# A Minibinder Against the Greasy Strands and Charged Loops of a Cupin

Some protein surfaces offer a binder one obvious handle. This one offers two kinds of surface side by side. The target is a cupin type-2 domain-containing protein from Burkholderiales, and cupins are built around a barrel of β-strands. At the site studied here, those strands present small and greasy side chains, while the loops around them carry arginines, glutamates, a histidine and prolines. A binder has to cover the oily patches without burying charges that lack partners, and meet the loop charges with suitable ones of its own.

The structures are computed models, and every effect on binding described below comes from a calculated interface score, not from an experiment.

Target sequence: MAQAHARPGEVVRLAPYGERLAEHRTTAILKAEQLELVRIVLPAGRGLPEHRAPGEITVLCLEGRIAFDTPAGRQVMQAGDLIHLPRQEPHALLALENASALVTLCIARTA

Starting binder sequence: MKTVEERLIELLRKHSGKVFSDDEMFNLIKENIKELDDGDIWLIIYHMAMAGAEQVGEKGYFRFTNEDVDDLMENLMPDYFDKYLQ

A model of the two together, with the target as the first chain:
């Protein structure tokens, strides 16, 4: 079943999944005219391969520990840590513990 | 008549298990589904990585599965391609 996106003005609760994290999947939380938010869910040992986003992104670690790789090297994120990347910057993620993170993507508007 | 979404799903399923770079995937989609603008193609590729595509070999090369296509359409881009309906 498709998950409904949050409506404008609606509070979205992003509490850690905790011990049940592996029962959840990466999903889009909302998609607006200029922004998309995705909650990434990565069980320990899983990751995202090197990829690029078409716009600027931020990644906020919500729980666990994530190795975040960019051309500048590897940095480890924990809950509360945030990283920003310019558009098309290559990056990869590896969950060192069960982890989830919130990605905000800037979407270029079509006229 | 098949919709853009239906044709996209068929195309991706036909090529699941194969290894792609971002550029190769872009060209595959662009050549086969002319209606999609470039920004939407890059969003598809971006979301495929989030759906579970796995690196194969060198950095920047990945493989996706039918399960990844399902996650893409159900969890990451639900109803996204409705904008191409008439």
């Amino acid at each position: 079943m498709a998950q409904a996106h949050a409506r404008p003005g609606e509070v979205v609760r992003l509490a850690p999944y905790g011990e049940r994290l592996a029962e959840h999947r990466t999903t889009a939380i909302l998609k607006a005219e200029q922004l998309e938010l995705v909650r990434i869910v990565l069980p320990a040992g899983r990751g995202l391969p090197e990829h690029r986003a078409p716009g600027e992104i931020t990644v906020l670690c919500l729980e666990g520990r994530i190795a975040f790789d960019t051309p500048a090297g590897r940095q480890v994120m924990q809950a509360g840590d945030l990283i920003h990347l310019p558009r098309q910057e290559p990056h990869a993620l590896l969950a060192l513990e069960n982890a989830s993170a919130l990605v905000t993507l800037c979407i270029a508007r079509t006229a | 008549m098949k919709t853009v979404e239906e044709r996209l799903i068929e195309l991706l399923r036909k090529h699941s298990g194969k290894v792609f770079s971002d550029d190769e995937m872009f060209n595959l989609i662009k050549e086969n589904i002319k209606e999609l603008d470039d920004g939407d193609i890059w969003l598809i590729i971006y979301h495929m990585a989030m759906a579970g595509a796995e690196q194969v070999g060198e950095k920047g090369y990945f493989r996706f599965t039918n399960e990844d296509v399902d996650d893409l359409m159900e969890n990451l881009m639900p109803d996204y391609f409705d904008k191409y309906l008439q």

The binder is a small helical protein of 86 residues. In the starting model, its helix 3 lies near the target's P54, H51, V38 and I40, with W42, L43, Y46, H47, A49 and M50 facing the surface. Helix 4 brings D71, N75 and L76 to the edge formed by the target's R25, T26, T27 and A28. This starting design is the first reference, and each variant is compared with the reference of its moment.

## D71Y

Binder residue D71 sits on helix 4, where its acidic side chain formed a salt bridge with the target's R25. The substitution replaces that small negative charge with a large aromatic ring carrying a hydroxyl.

With D71Y in place, predicted binding to the target was stronger than for the reference. The salt bridge was gone, but Y71 lay against R25 and its side chain hydrogen-bonded to the backbone of T26. A likely reason is that tyrosine offers both a broad surface for the arginine and a polar group for the neighboring backbone. Elsewhere, N75 lost its contacts with T27 and A28, while binder D23 gained a salt bridge with R52. D71Y was carried forward.

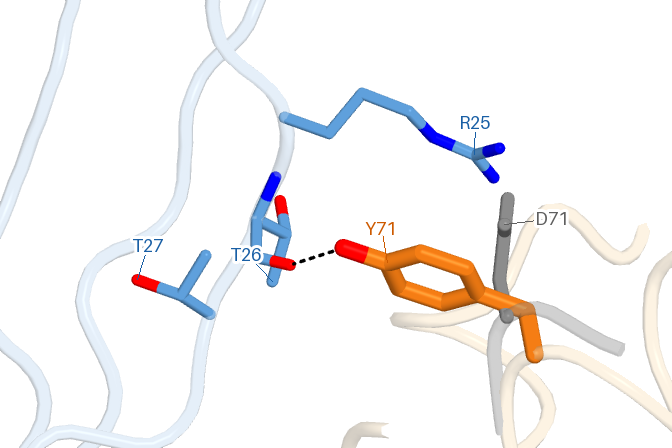
D71Y up close, with the old side chain in gray, the new one in orange, and the target's R25, T26 and T27 in blue. Here and below, any dashes link polar atoms that lie close in one sampled model; the text counts only contacts that most of the models share.

## L43D + L76H

This variant changed two leucines. L43, on helix 3, rested against the target's P54, L105 and I107. L76, on helix 4, covered T26 and T27. One became a negatively charged aspartate, the other a polar histidine.

Relative to the reference, L43D + L76H made the predicted interaction with the target weaker. D43 lost the greasy contacts and ended up near the target's E36, another negative charge. H76 shifted to A28. Placing an acid near an acid probably hurt, but the pair alone cannot show how much each substitution contributed. The reference still carried only D71Y.

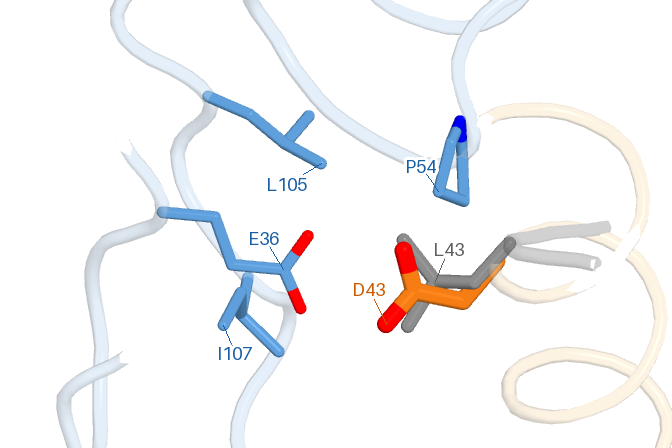
L43D, with the target's E36, P54, L105 and I107.

## L76H

Here the helix 4 substitution was made by itself. L76 still lay over T26 and T27 in the reference.

The binder bearing L76H was predicted to stick to the target worse than the reference did. H76 kept only glancing contact with several residues, among them T26, T27, A28 and V38. Histidine is more polar than leucine, which probably makes it a poorer cover for this patch. L43 also lost its contact with L105, even though L43 itself was unchanged. The reference stayed as it was.

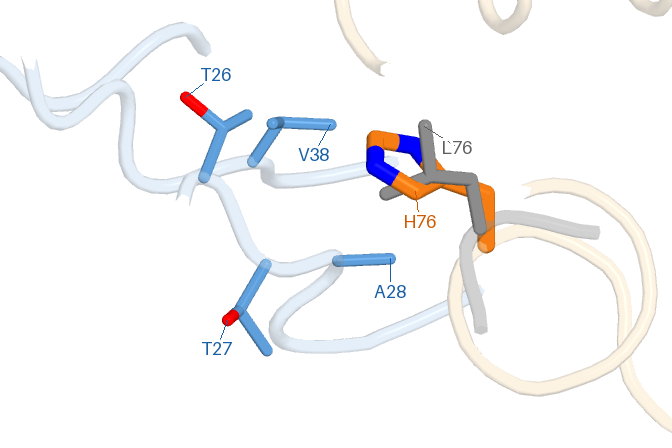
L76H, with the target's T26, T27, A28 and V38.

## G60A

G60 lies in a binder loop and made only marginal contact with the target's E50. Alanine adds a single methyl group.

Predicted affinity for the G60A variant went up. The contact with E50 remained marginal, so the residue's own contacts do not explain the gain. The differences appeared elsewhere: Y46 gained a hydrogen bond to the target's H91, and E54 gained a salt bridge with R46, while L43 and M50 each lost a greasy contact. G60A joined D71Y in the reference.

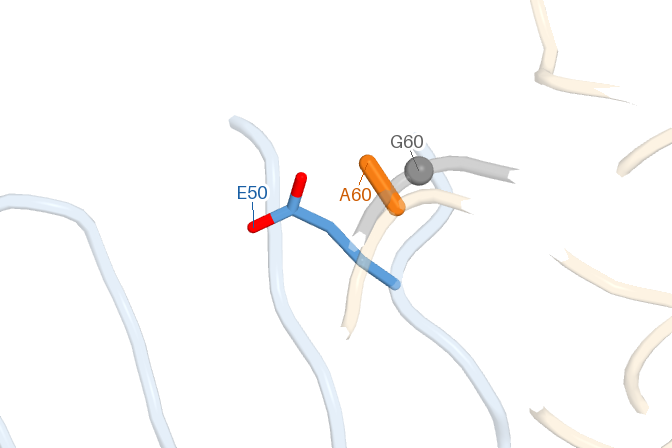
G60A, near the target's E50.

## Y46W + N75E

Y46 had become a busy residue on helix 3, touching H51, R52, A53, H91, V103 and L105 and hydrogen-bonding to H91. On helix 4, the side chain of N75 hydrogen-bonded to the backbone of the target's A2. This variant gave position 46 a larger aromatic ring and position 75 a negative charge.

The Y46W + N75E variant looked, in the prediction, like a far worse binder than the reference. W46 reached V38 and kept several old neighbors, but lost H91 and R52. E75 only grazed A2 and A28. The salt bridge between binder D37 and target R109 also disappeared. With both positions changed, the blame cannot be divided, and the reference was unchanged.

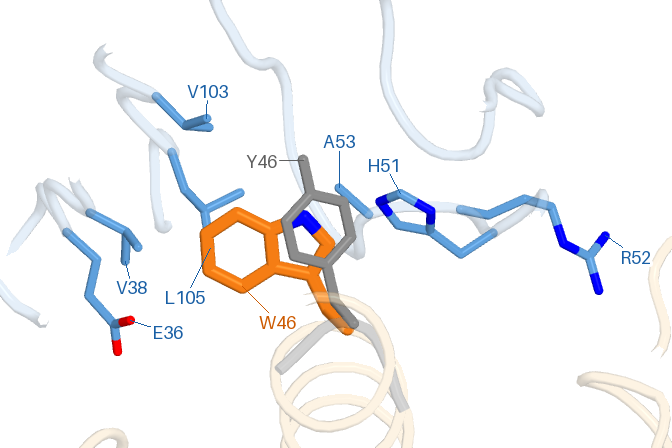
Y46W, with the target's E36, V38, H51, R52, A53, V103 and L105.

## L76H, with A60 in the reference

The same leucine-to-histidine substitution was made again, now in the binder carrying both D71Y and G60A. L76 was still set against T26 and T27.

The computed affinity flag for L76H read down, this time by a large margin. H76 again made only loose contacts along the strand. The polar ring likely remains a poor substitute for leucine's greasy surface. The hydrogen bond from Y46 to H91 and the salt bridge from E54 to R46 were lost as well. The reference kept L76.

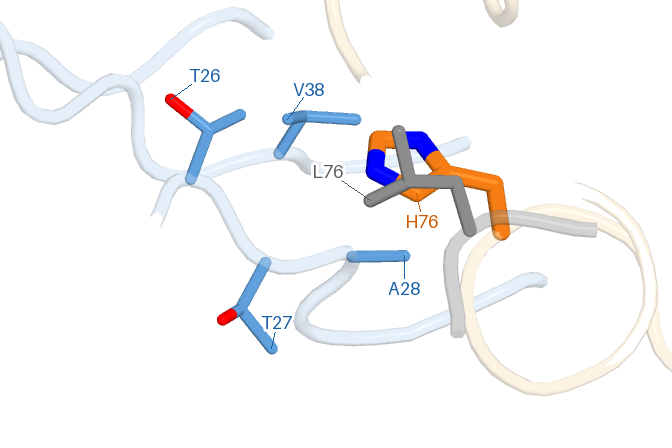
L76H in the A60 binder, with the target's T26, T27, A28 and V38.

## L43D

L43 now touched the target's P54 and I107. This variant changed it alone, swapping a greasy side chain for a shorter, charged one.

With L43D in place, predicted binding to the target was far weaker than for the reference. D43 retained only a slight contact with P54, and the D37–R109 salt bridge was absent. The simplest inference is that an acid cannot replace leucine's greasy contact with proline and isoleucine. L43 stayed in the reference.

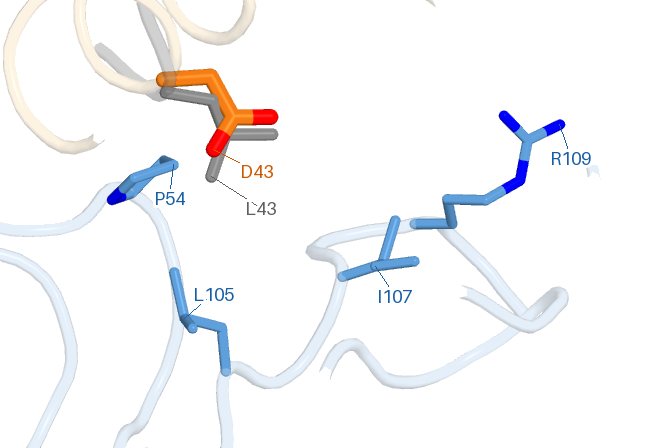
L43D alone, with the target's P54, L105, I107 and R109.

## Y46W

This variant separated the tryptophan from the change at N75. Y46 still had its wide set of contacts and its hydrogen bond to H91.

Relative to the reference, Y46W made the predicted interaction with the target much weaker. W46 touched V38, A53, P54, V103 and L105, so it was hardly short of greasy contact. But L43 lost I107, H47 no longer lay against E36, and the D37–R109 salt bridge vanished. The bulkier ring may fit poorly here and disturb its neighbors. The reference kept Y46.

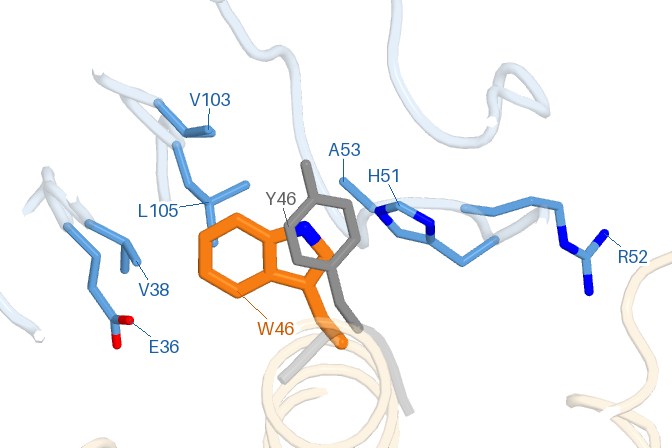
Y46W alone, with the target's E36, V38, H51, R52, A53, V103 and L105.

## L43D + N75E

This variant put acids at two positions: L43, which rested on P54 and I107, and N75, whose side chain hydrogen-bonded to the backbone of A2.

The binder bearing L43D + N75E was predicted to stick to the target far worse than the reference did. D43 again sat near the like-charged E36. E75 did lie against A2, but without the former hydrogen bond. The D37–R109 salt bridge was also missing. Charge repulsion at position 43 is a plausible contributor, though the pair does not isolate it. Neither substitution was kept.

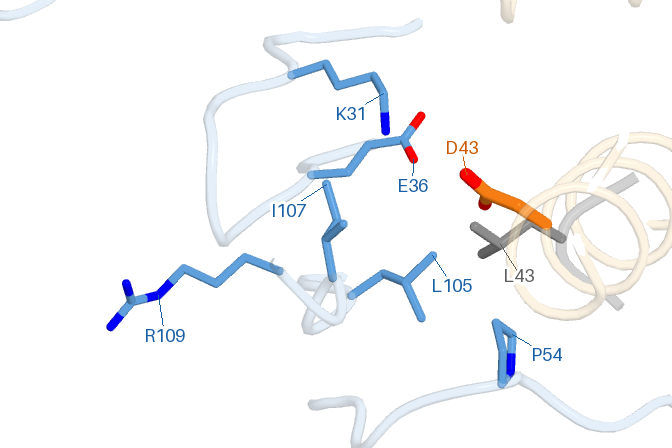
L43D from the paired variant, with the target's K31, E36, P54, L105, I107 and R109.

## N75E

Here the glutamate was introduced alone, replacing the neutral asparagine that held the backbone of A2.

Predicted affinity for the N75E variant fell sharply. E75 made only faint contact with A2 and A28, and Y46 lost both its contact and its hydrogen bond with H91. The new side chain brought a negative charge without finding a partner for it, which may be part of the cost. The reference kept N75.

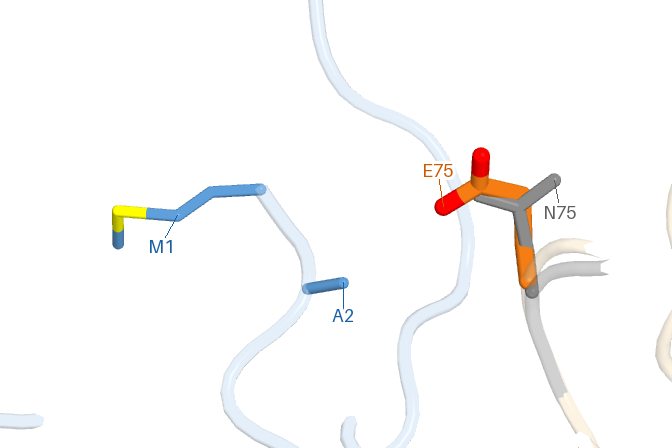
N75E, with the target's M1 and A2.

## Y46A + K83R

Y46 was still in contact with H51, R52, A53, H91, V103 and L105. On helix 5, K83 sat near the target's R109, positive facing positive. This variant cut the tyrosine back to a methyl group and exchanged the lysine for arginine, another positive residue.

The Y46A + K83R variant looked, in the prediction, like a better binder than the reference. Yet A46 barely reached H51 and R52, and R83 remained close to R109 with the same unfavorable charge pairing. Elsewhere, M50 gained contact with L48 and Y80 gained a hydrogen bond to E36. The direct contacts do not explain the improvement, and the two substitutions were not separated. Both joined D71Y and G60A in the reference.

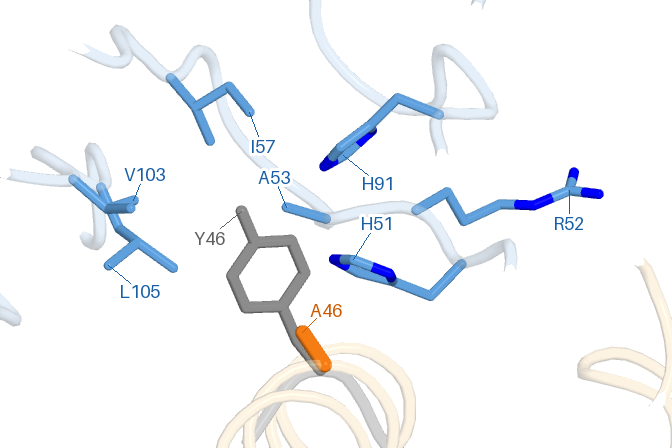
Y46A, with the target's H51, R52, A53, I57, H91, V103 and L105.

## D37L + F62Y

Both residues lie in binder loops. D37 formed a salt bridge with R109, and F62 lay against P49. The variant made the first greasy and gave the second a hydroxyl.

The computed affinity flag for D37L + F62Y read down. L37 had no lasting contact with the target, while Y62 still covered P49. Losing the charge partner of R109 is the likelier cause, but F62Y was never tested alone. The reference kept D37 and F62.

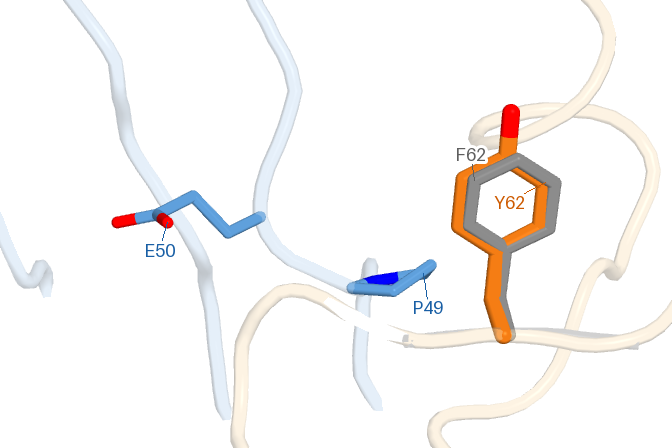
F62Y, with the target's P49 and E50.

## A49L + F62H

A49, on helix 3, touched P49 and H51, while F62 covered P49 from its loop. Leucine enlarged the first side chain, and histidine made the second more polar.

With A49L + F62H in place, predicted binding to the target was far weaker than for the reference. Both new residues kept the same target neighbors, so their own contacts do not account for the drop. The losses lay elsewhere: the D22–R52 and E54–R46 salt bridges, and a backbone hydrogen bond between K59 and E50. The reference kept both original residues.

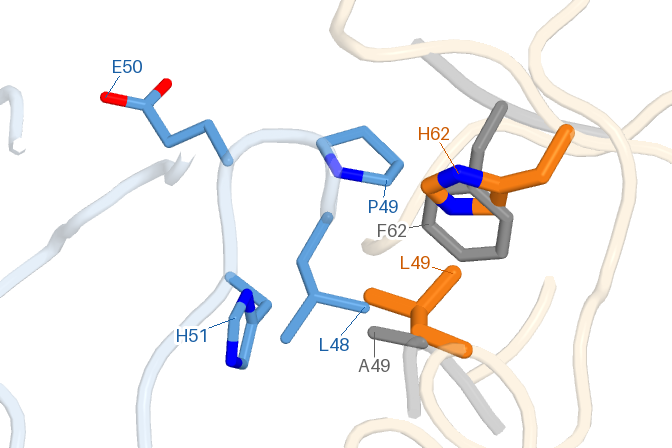
A49L and F62H, with the target's L48, P49, E50 and H51.

## D22N

D22, on helix 2, formed a salt bridge with the target's R52. Asparagine is similar in size but carries no charge.

Relative to the reference, D22N made the predicted interaction with the target neither stronger nor weaker. The side chain of N22 hydrogen-bonded to the backbone of E50 instead. That new polar contact may have offset the lost salt bridge, although Y80 also lost its contacts with K31 and E36. The reference kept D22.

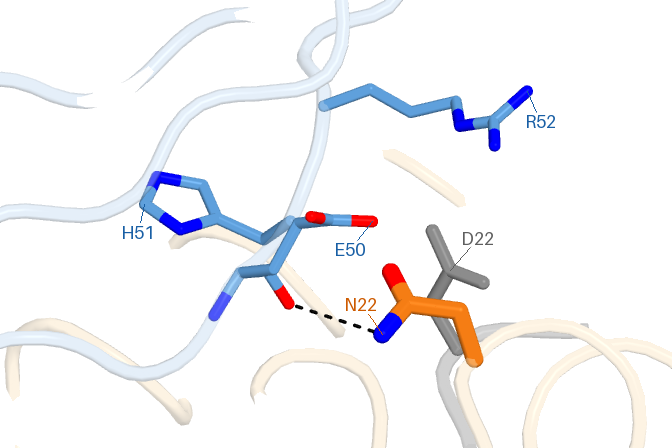
D22N, with the target's E50, H51 and R52.

## E54R

E54, in a loop, formed a salt bridge with the target's R46. This substitution reversed its charge.

The binder bearing E54R was predicted to stick to the target about as well as the reference did. R54 lay against R46 despite the matching charges. Contact between the two long side chains may have compensated for the lost attraction. E54 remained in the reference.

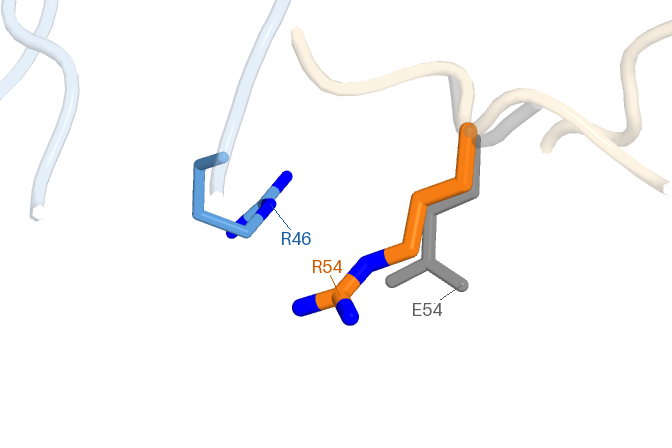
E54R, with the target's R46.

## H47R + Y71E

H47, on helix 3, touched and hydrogen-bonded to E36. Y71 lay against R25, and its side chain hydrogen-bonded to the backbone of T26. Both substitutions introduced a charge opposite to that of the nearby target residue.

Predicted affinity for the H47R + Y71E variant went down sharply. Both expected salt bridges formed, R47 with E36 and E71 with R25. But binder E67 lost its own salt bridge with R25, and Y80 lost its hydrogen bond to E36. The gain in charge pairing may not repay the loss of tyrosine's aromatic surface, though H47R could also have contributed. The reference kept H47 and Y71.

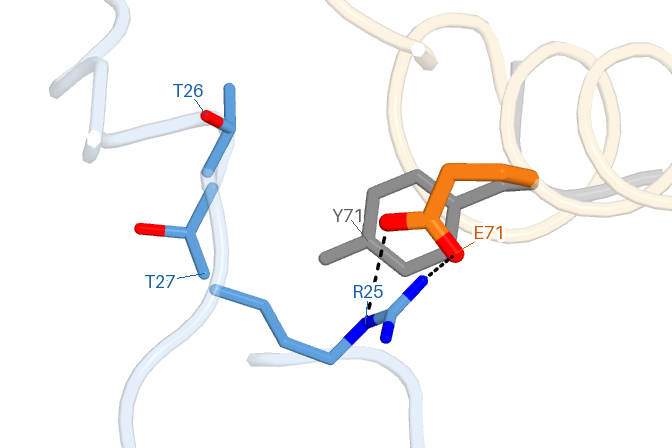
Y71E, with the target's R25, T26 and T27.

## L76E

L76 still covered T26 and T27. Glutamate put a negative charge in its place.

The L76E variant looked, in the prediction, like a far worse binder than the reference. E76 made no lasting contact with the target, and the E54–R46 salt bridge disappeared too. A charged side chain is probably ill suited to a spot where leucine had supplied greasy cover. L76 stayed.

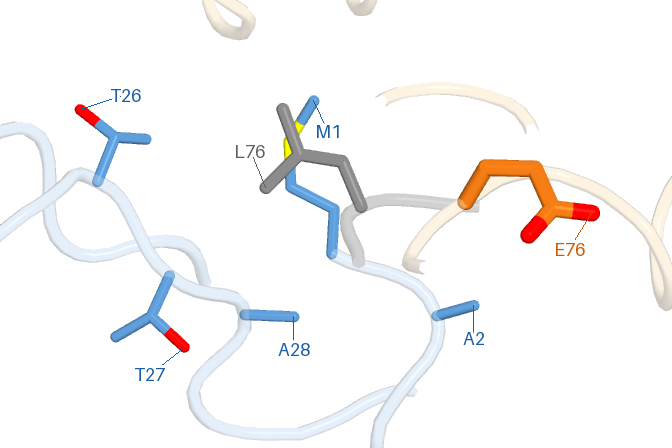
L76E, with the target's M1, A2, T26, T27 and A28.

## The design that emerged

The best design overall carries D71Y, G60A, Y46A and K83R. Its predicted binding is far stronger than that of the starting binder, and the model of its interface is a confident one. Whether it binds in reality is unknown.

Final binder sequence: MKTVEERLIELLRKHSGKVFSDDEMFNLIKENIKELDDGDIWLIIAHMAMAGAEQVGEKAYFRFTNEDVDYLMENLMPDYFDRYLQ

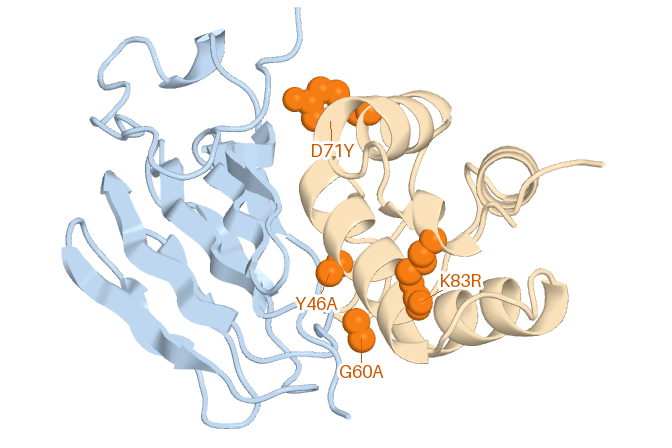
The whole final complex, with the target in pale blue, the binder in pale orange, and the side chains that differ from the start shown as orange spheres.

## What this target wants from a binder

The predictions favor greasy side chains at two key binder positions. Position 76 wants leucine over the target's T26 and T27; histidine and glutamate each did worse there. Position 43 wants leucine against P54 and I107, and aspartate should be avoided.

At position 71, they favor tyrosine, which can cover R25 and hydrogen-bond to the backbone of T26. The original aspartate did worse despite its salt bridge, and glutamate did worse in a variant that also changed H47. At position 75, neutral asparagine is favored over glutamate.

Position 46 should not be filled with tryptophan. Alanine was accepted there alongside K83R, so a small residue appears workable, but its separate effect is unknown. Alanine is also favored over glycine at position 60, for reasons the contacts do not reveal.

Charge matching helps less uniformly. Losing the salt bridges from D22 or E54 made little difference when each residue was changed alone, whereas keeping D37 opposite R109 looks prudent, if unproven. Keeping A49 and F62 is also the cautious choice, since they were altered only in combinations. The broad lesson is to protect the greasy contacts first, and not to assume that a new salt bridge will pay for a lost one.